# Reading a Nanobody Interface on a Head-to-Tail Stopper Protein

## The covered surface

The patch of target covered by this binder is mostly greasy and aromatic, with charged and polar residues around it. The target is a head-to-tail stopper protein from Micrococcales, a kind of protein that helps join a phage's head to its tail. The binder is a nanobody, a single antibody domain that makes contact mainly through three loops: CDR1, CDR2 and CDR3. Numbering runs sequentially along each chain as shown.

Target: MGSMRHRGGETVTLHPLIDGAEDAHGNPIEEWGPDVERKKCAIEPRVHEVDTELGRSAVIYGFNVYDTFDSPVAEKDEMTVRGVRCKVDGEIARWLNPFTGQPKGSVITLKRVDG

Starting binder: QVQLVESGGGSVQAGGSLRLSCAASGNLDDVYTVGWFRQAPGKEREGVAALMFPIGSTYYADSVKGRFTVSLDNAKNTVYLQMNSLKPEDTALYYCAAATTFYLDGYLEEELYDYWGQGTQVTVSA

Predicted structure:
Amino acid sequence: MGSMRHRGGETVTLHPLIDGAEDAHGNPIEEWGPDVERKKCAIEPRVHEVDTELGRSAVIYGFNVYDTFDSPVAEKDEMTVRGVRCKVDGEIARWLNPFTGQPKGSVITLKRVDG
Amino acid sequence: QVQLVESGGGSVQAGGSLRLSCAASGNLDDVYTVGWFRQAPGKEREGVAALMFPIGSTYYADSVKGRFTVSLDNAKNTVYLQMNSLKPEDTALYYCAAATTFYLDGYLEEELYDYWGQGTQVTVSA
């Protein structure tokens, strides 16, 4: 009885960025913590339509991931969705039902890392 | 279990403005989207604008983009449709609708909406 249309949802993988990681010389580096699974997420592909010789084609450049209000995903983290590595694209929206104030979920907008 | 009451309709000359109101009451906890629809005489009802609460996204029919704005006053449980630069072809009965199932697309399609108001008439004279 969820607020989501797709009851089964999909599992996506969170790749937490380790805050403040440095190499031996004190230079900032990207270091990733252990993977965290986020189960039962709704997934909305972000697509471009492009014209080709065979007609219109859809190109997926990212995803919107619908997770719980308390999702642990942070803006510097990355996620893998349907086998595609993505980075968070902008601010994560924690939304309340605007009429009742009840926490309803979060929306994580993602863009493919490989462009 | 959601009640929607539209108001603010009326007659206006082309180029004028009106603001429609949709007052919502009842069990609003599962309302995810509010949409505005219109039906002109002899035509099928069409989606005009929608507000999707999870990300605050707004959606507009091409015929009204840049002229109409949907917004929410949560203190009054009221969704507005601000209509500027009105044209005679905007003449229609305008309906507010609420969707209580979360959808990922199709916000201007009436099939997604479970609850409907009675409509408010907008008449734009040349």

On the target, Tyr66, Trp95, Pro98, Phe99 and Val107 offer hydrophobic surface. Asn97, Thr100 and Gln102 add polar groups, Lys104 a positive charge and Glu44 a negative one. In the starting design, binder CDR1 lies near Asn97, Phe99 and Lys104, CDR2 runs from Tyr66 across to Phe99, and CDR3 reaches Arg5, Glu44 and Tyr66.

Structures and outcomes here are all computed, not measured; they are plausible model predictions that nobody has tested. Each candidate is compared with the working design, which changes only when a candidate is predicted to bind better.

## Tyr66, Trp95 and the polar edge

Problem: A candidate carries three substitutions in the binder: valine in place of Pro54 (CDR2), leucine in place of Tyr103 and glutamate in place of Asp105 (both CDR3). Pro54 packs against target Trp95, Tyr103 against target Arg5, and Asp105 has no steady contact. Is there any predicted binding penalty?

Solution: None; the model predicts a gain, and all three substitutions enter the working design. Val54 now touches target Tyr66 as well as Trp95, while Leu103 and Glu105 have no steady partner. The added hydrophobic contact may help, but the three changes were not separated.

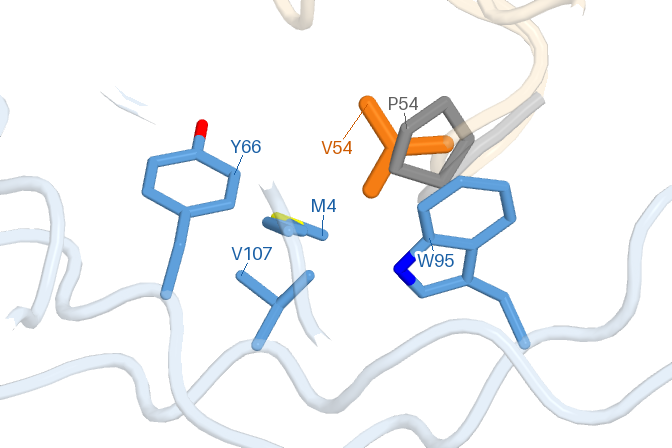
Close-up of valine in place of Pro54, with the old side chain gray, the new one orange and target residues Met4, Tyr66, Trp95 and Val107 blue. Dashes in these pictures mark polar contacts in a single prediction; the text counts only contacts that most of the models share.

Problem: The next candidate puts glutamine in place of Asp29 and serine in place of Tyr32 (both CDR1), and aspartate in place of the binder's Thr100 (CDR3). The backbone of Asp29 hydrogen-bonds to target Asn97 and Lys104, and its side packs on Gln102. Tyr32 lies on target Trp95 and Lys104; binder Thr100 has no steady contact. Would this variant lose its grip on the target?

Solution: Yes, its predicted grip loosens greatly, and the working design stays as it was. The model finds no placement it trusts, so there are no new contacts to read. Serine is too small to replace tyrosine's aromatic surface, which may contribute, but the blame cannot be divided among the three.

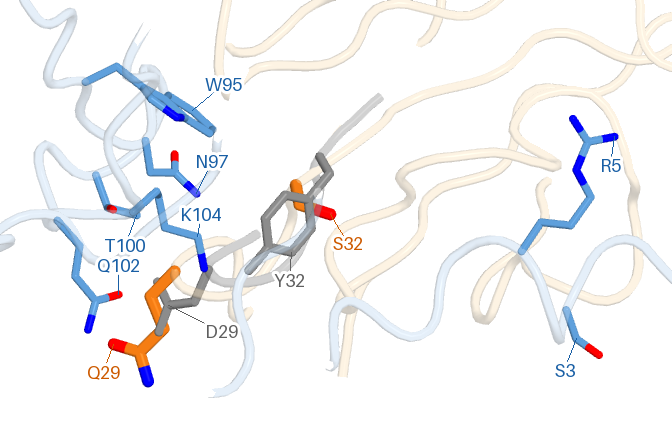
Close-up of glutamine in place of Asp29 and serine in place of Tyr32, with target residues Ser3, Arg5, Trp95, Asn97, Thr100, Gln102 and Lys104.

Problem: Isoleucine is put in place of binder Val54 in CDR2, where valine packs on target Tyr66 and Trp95. Is this favourable or unfavourable for binding?

Solution: Unfavourable, by the model's prediction; valine stays. Ile54 keeps both partners and adds target Val107, so the contacts do not explain the loss. The extra bulk may fit less comfortably.

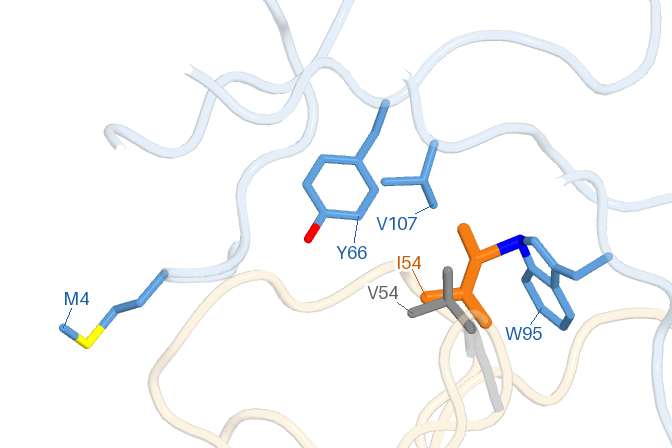
Close-up of isoleucine in place of Val54, with target residues Met4, Tyr66, Trp95 and Val107.

## The Pro98–Phe99 loop and the Val107 strand

Problem: Leucine is put in place of binder Phe53 in CDR2. The phenylalanine packs on target Pro98 and Phe99. Does the candidate retain, exceed or fall short of the working design's binding?

Solution: It is predicted to fall short, so Phe53 remains. Leu53 reaches the same two residues, but it has no aromatic ring, which probably makes it a poorer match for this surface.

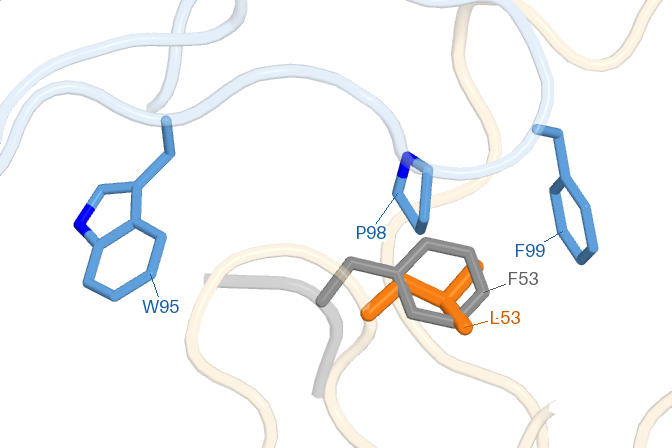
Close-up of leucine in place of Phe53, with target residues Trp95, Pro98 and Phe99.

Problem: Leucine is put in place of binder Ile55 in CDR2. The isoleucine only grazes target Ala93 and Val107. Any binding penalty expected?

Solution: None; a gain is predicted, and Leu55 joins the working design. It now packs against target Val107. Elsewhere, binder Phe102 gains contact with target His6, while Val31 loses Phe99. The two side chains are equally greasy but differently branched, so the benefit plausibly comes from a better fit.

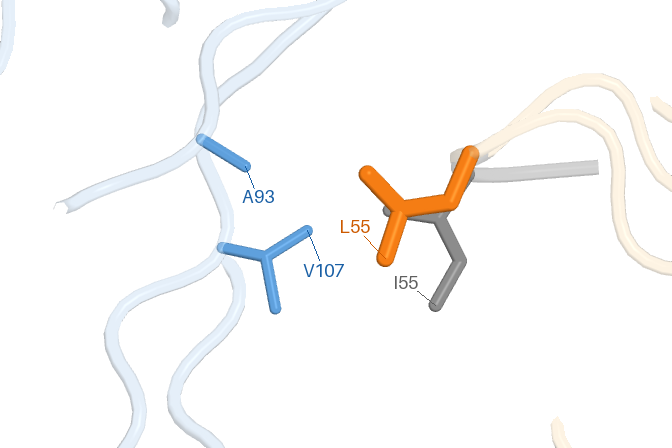
Close-up of leucine in place of Ile55, with target residues Ala93 and Val107.

Problem: Serine is put in place of binder Asp29 in CDR1. The aspartate's backbone hydrogen-bonds to target Asn97 and Lys104. If this variant were made, would it lose grip on the target?

Solution: No, its grip is predicted to stay about the same; the working design is kept. Ser29 makes the same two backbone hydrogen bonds. Since these do not come from the side chain, its negative charge is probably not essential here.

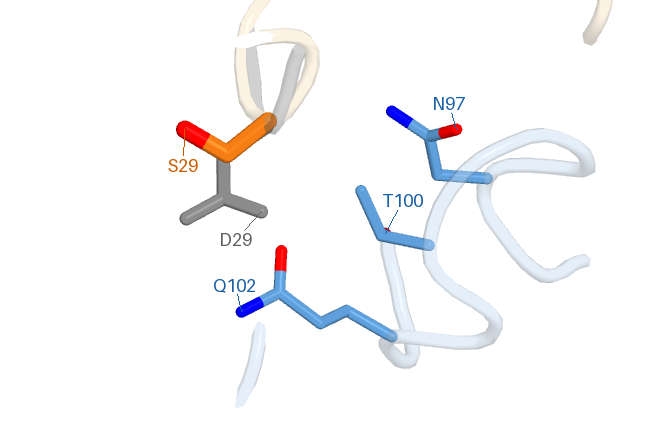
Close-up of serine in place of Asp29, with target residues Asn97, Thr100 and Gln102.

Problem: Tyrosine is put in place of binder Leu55, which packs on target Val107. Favourable or unfavourable?

Solution: Unfavourable, the model predicts, and leucine stays. Tyr55 touches target Ala93 as well as Val107, and Val31 and Phe53 pick up Phe99 and Asn97 respectively. In exchange, Tyr32 and Phe102 both lose target Met4, and Val54 loses Tyr66. The larger, more polar side chain may disturb its neighbours.

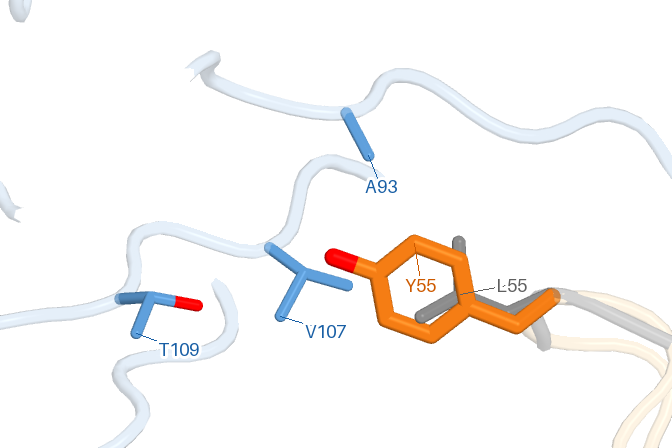
Close-up of tyrosine in place of Leu55, with target residues Ala93, Val107 and Thr109.

Problem: Isoleucine is put in place of binder Phe53, which now packs on target Trp95, Pro98 and Phe99. Does the variant retain, exceed or fall short of the working design's binding?

Solution: It is predicted to fall far short, and phenylalanine is kept. The model offers no dependable placement, so the contacts of Ile53 are unknown. Loss of the aromatic ring is again a likely factor.

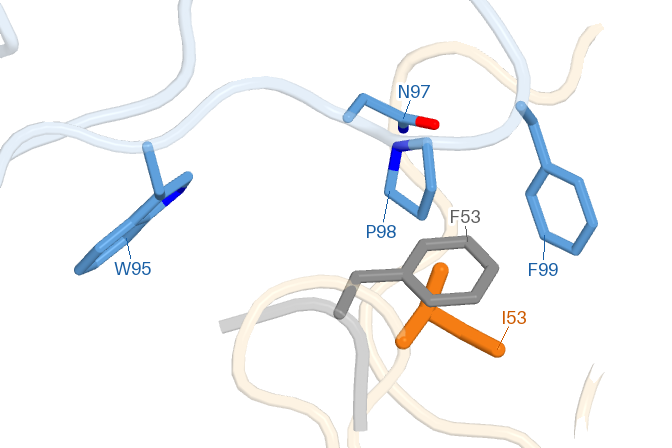
Close-up of isoleucine in place of Phe53, with target residues Trp95, Asn97, Pro98 and Phe99.

## Tyr66 and the reach of CDR3

Problem: Arginine is put in place of binder Met52 in CDR2. The methionine has no steady target contact in the working design, though in the starting design it packed on Tyr66. Any predicted penalty for binding?

Solution: None; it is a predicted improvement, and Arg52 is carried forward. It forms a hydrogen bond with target Tyr66. A polar, charged side chain can make such a bond where methionine cannot, which probably accounts for some of the gain.

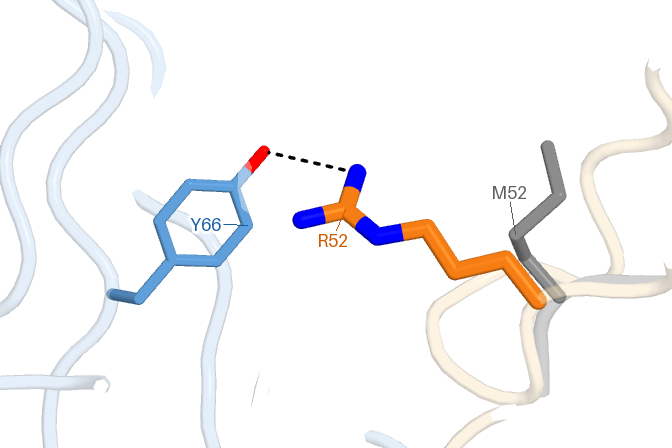
Close-up of arginine in place of Met52, with target residue Tyr66.

Problem: Tryptophan is put in place of binder Phe102 in CDR3, which packs on target Ala42, Tyr66 and Trp95. Would the variant lose its grip?

Solution: Yes, its grip is predicted to loosen greatly; Phe102 stays. Trp102 keeps Ala42 and Tyr66 but gives up Trp95. New contacts appear elsewhere, including a salt bridge from binder Arg52 to target Glu44, yet they do not rescue the prediction. Tryptophan is probably too large for this spot.

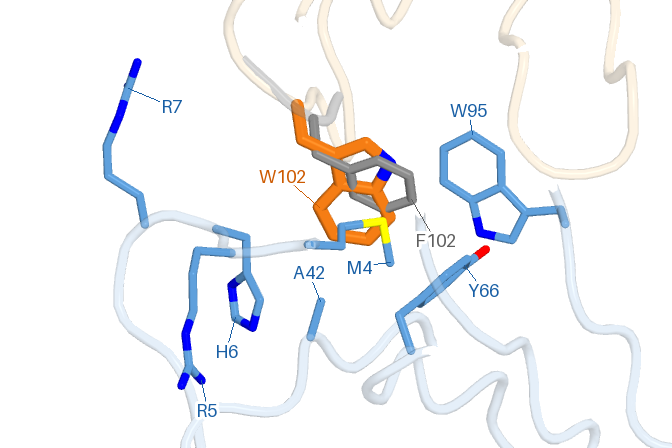
Close-up of tryptophan in place of Phe102, with target residues Met4, Arg5, His6, Arg7, Ala42, Tyr66 and Trp95.

Problem: Phenylalanine is put in place of binder Tyr107 in CDR3, a residue with no steady target contact. Favourable or unfavourable for binding?

Solution: Neither; it looks about neutral in the model, and the working design is unchanged. Phe107 also lacks a steady contact, though binder Phe53 loses target Trp95. Removing a hydroxyl that faces no steady partner would be expected to matter little.

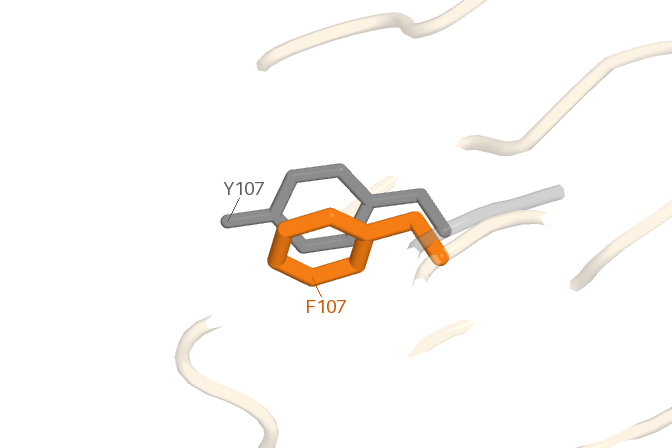
Close-up of phenylalanine in place of Tyr107, with no target residue close enough to be drawn.

## CDR2 across the hydrophobic patch

Problem: A candidate combines serine in place of Phe53, isoleucine in place of Leu55 (both CDR2) and leucine in place of Gly106 (CDR3). Phe53 packs on target Trp95, Pro98 and Phe99, Leu55 on Val107, and Gly106 has no steady contact. Does it retain, exceed or fall short of the working design's binding?

Solution: It is predicted to fall far short, so none of the three is adopted. No trustworthy placement emerges. Small, polar serine is a poor substitute for an aromatic ring on a greasy surface, but the other two changes may share the blame.

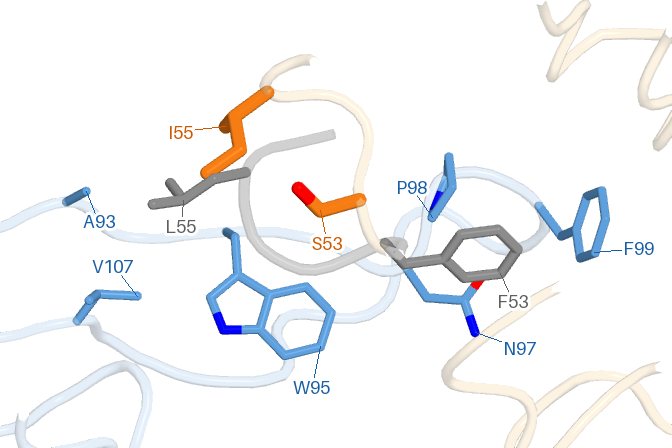
Close-up of serine in place of Phe53 and isoleucine in place of Leu55, laid onto the earlier design's pose, with target residues Ala93, Trp95, Asn97, Pro98, Phe99 and Val107.

Problem: Leucine is again put in place of binder Phe53, this time with Leu55 and Arg52 present. The phenylalanine packs on target Trp95, Pro98 and Phe99. Any binding penalty?

Solution: Yes, a penalty is predicted, and Phe53 stays. Leu53 holds Pro98 and Phe99 but loses Trp95, which binder Phe102 also loses. Tyr32 gains contact with target Arg5, including a hydrogen bond to its backbone, without making up the difference. The missing aromatic surface is the likely reason.

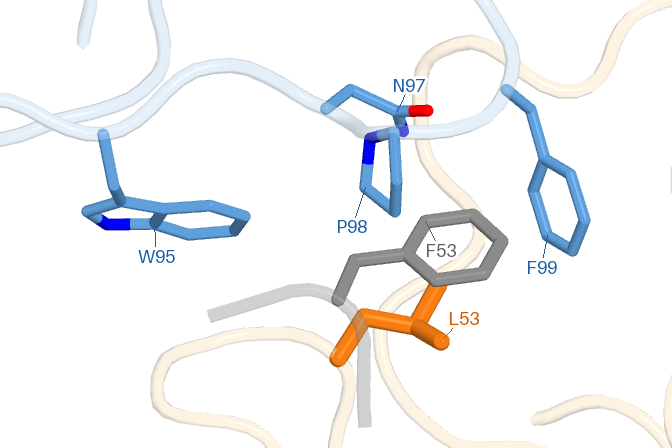
Close-up of leucine in place of Phe53 in the later working design, with target residues Trp95, Asn97, Pro98 and Phe99.

Problem: Glycine in place of Phe53, arginine in place of Leu55 and valine in place of Thr101 (CDR3) come together in one candidate. Phe53 and Leu55 hold the contacts just described, on Trp95, Pro98 and Phe99 and on Val107; binder Thr101 merely brushes target Arg5. Would the variant lose grip on the target?

Solution: Yes, its grip is predicted to weaken greatly, and the working design stands. The model again settles on no reliable placement. Glycine has no side chain to cover the patch, and arginine brings charge to a hydrophobic spot; either could hurt, but the test does not separate them.

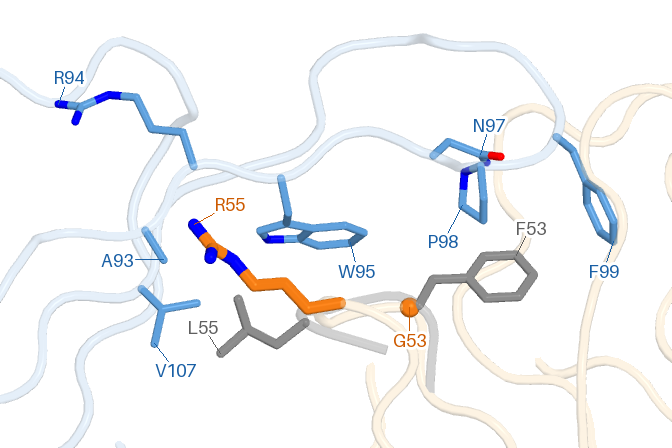
Close-up of glycine in place of Phe53 and arginine in place of Leu55, laid onto the earlier design's pose, with target residues Ala93, Arg94, Trp95, Asn97, Pro98, Phe99 and Val107.

Problem: Methionine is put in place of binder Val54, which packs on target Tyr66 and Trp95. Favourable or unfavourable?

Solution: Strongly unfavourable, according to the model; valine is retained. Met54 touches more of the target, adding Gly105 and Val107, and binder Asp29 gains a salt bridge with Lys104. However, Ala24 loses Phe99 and Phe102 loses Trp95. The longer side chain may crowd the site, though the contacts alone do not settle it.

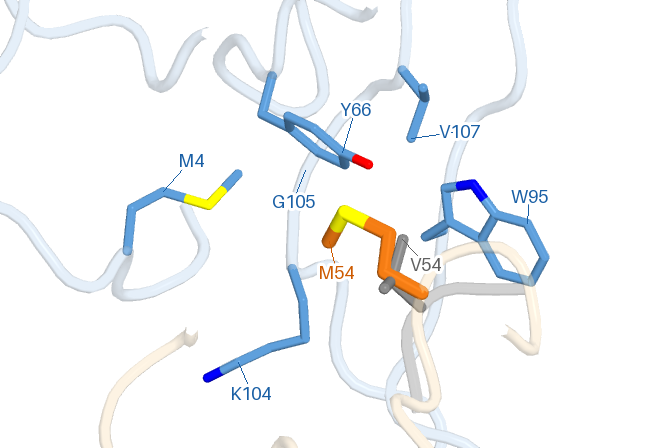
Close-up of methionine in place of Val54, with target residues Met4, Tyr66, Trp95, Lys104, Gly105 and Val107.

## Beneath Phe99 and beside the CDR3 tip

Problem: Isoleucine is put in place of binder Val34 in CDR1, which packs on target Phe99. Does the variant retain, exceed or fall short of the working design's binding?

Solution: It is predicted to roughly retain it, so no change is made. Ile34 still packs on Phe99, although binder Phe53 loses Trp95. The two side chains are similar in character, which fits a neutral result.

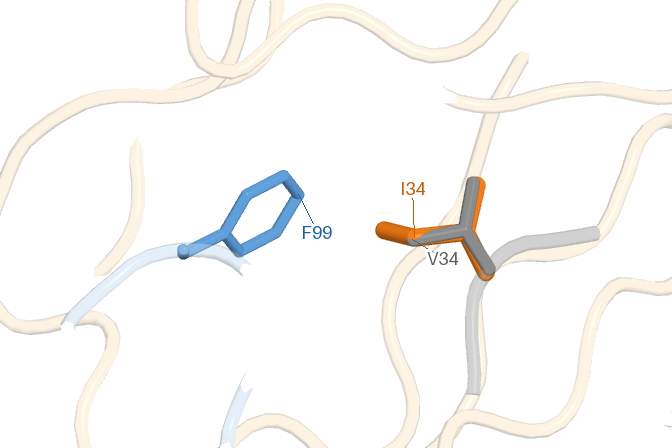
Close-up of isoleucine in place of Val34, with target residue Phe99.

Problem: Tyrosine is put in place of binder Glu105 in CDR3, which has no steady target contact. Any binding penalty?

Solution: None predicted, and no bonus either; Glu105 stays. Tyr105 finds no steady partner. The salt bridge between binder Asp30 and target Lys104 disappears, yet the prediction barely moves, and the contacts do not say why.

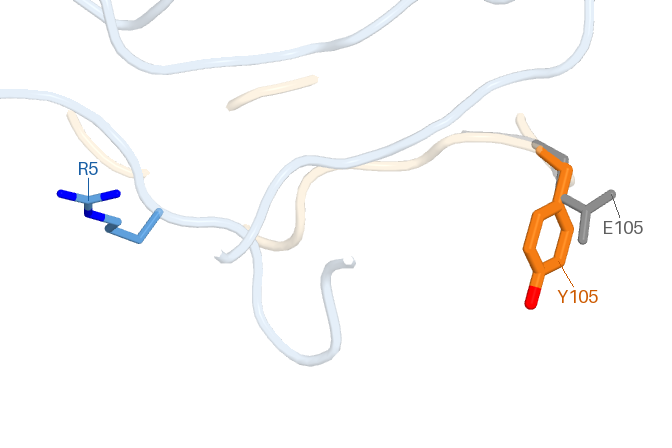
Close-up of tyrosine in place of Glu105, with target residue Arg5.

## The completed interface

The best design overall is the one that took on Arg52, with Val54, Leu55, Leu103 and Glu105 already in place. It is predicted to bind far better than the starting design, with moderate confidence in its modelled interface.

Final binder: QVQLVESGGGSVQAGGSLRLSCAASGNLDDVYTVGWFRQAPGKEREGVAALRFVLGSTYYADSVKGRFTVSLDNAKNTVYLQMNSLKPEDTALYYCAAATTFLLEGYLEEELYDYWGQGTQVTVSA

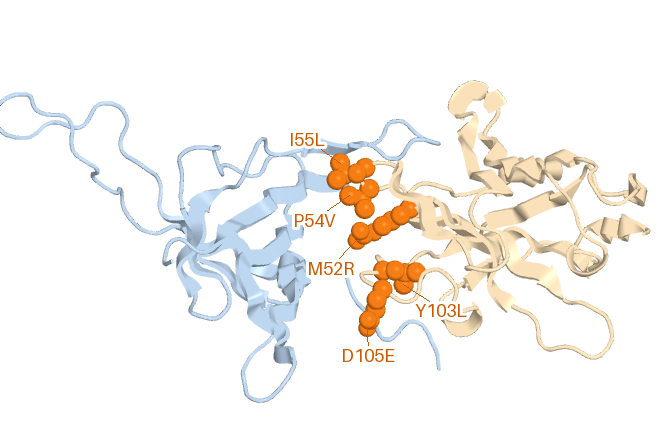
The whole final complex, with the target pale blue, the binder pale orange and the side chains that differ from the start shown as orange spheres.

## What this target wants from a binder

The predictions favor a binder that lays a well-fitted hydrophobic surface over target Tyr66, Trp95, Pro98, Phe99 and Val107. Position 53 needs an aromatic side chain: phenylalanine outperforms leucine in two backgrounds and isoleucine in one. Serine and glycine appear only in poor combinations, so their own cost is uncertain.

Position 54 favors compact valine over isoleucine or methionine, even though both touch more of the target. More contacts need not mean better predicted binding. Position 55 favors leucine, against Val107, over isoleucine or tyrosine; arginine there was tried only alongside other changes. Position 102 favors phenylalanine over the larger tryptophan.

At position 52, arginine suits target Tyr66 better than methionine does, on the strength of one test. In CDR1, Asp29 can become serine while its backbone bonds persist, and Val34 tolerates isoleucine. Tyr32 covers Trp95 and Lys104, but its importance was never isolated. Positions 105 and 107, without steady contacts, seem tolerant of the single changes tried.

The things to avoid, then, are losing the aromatic ring at 53 and adding bulk at 54 or 102 simply to gain contact.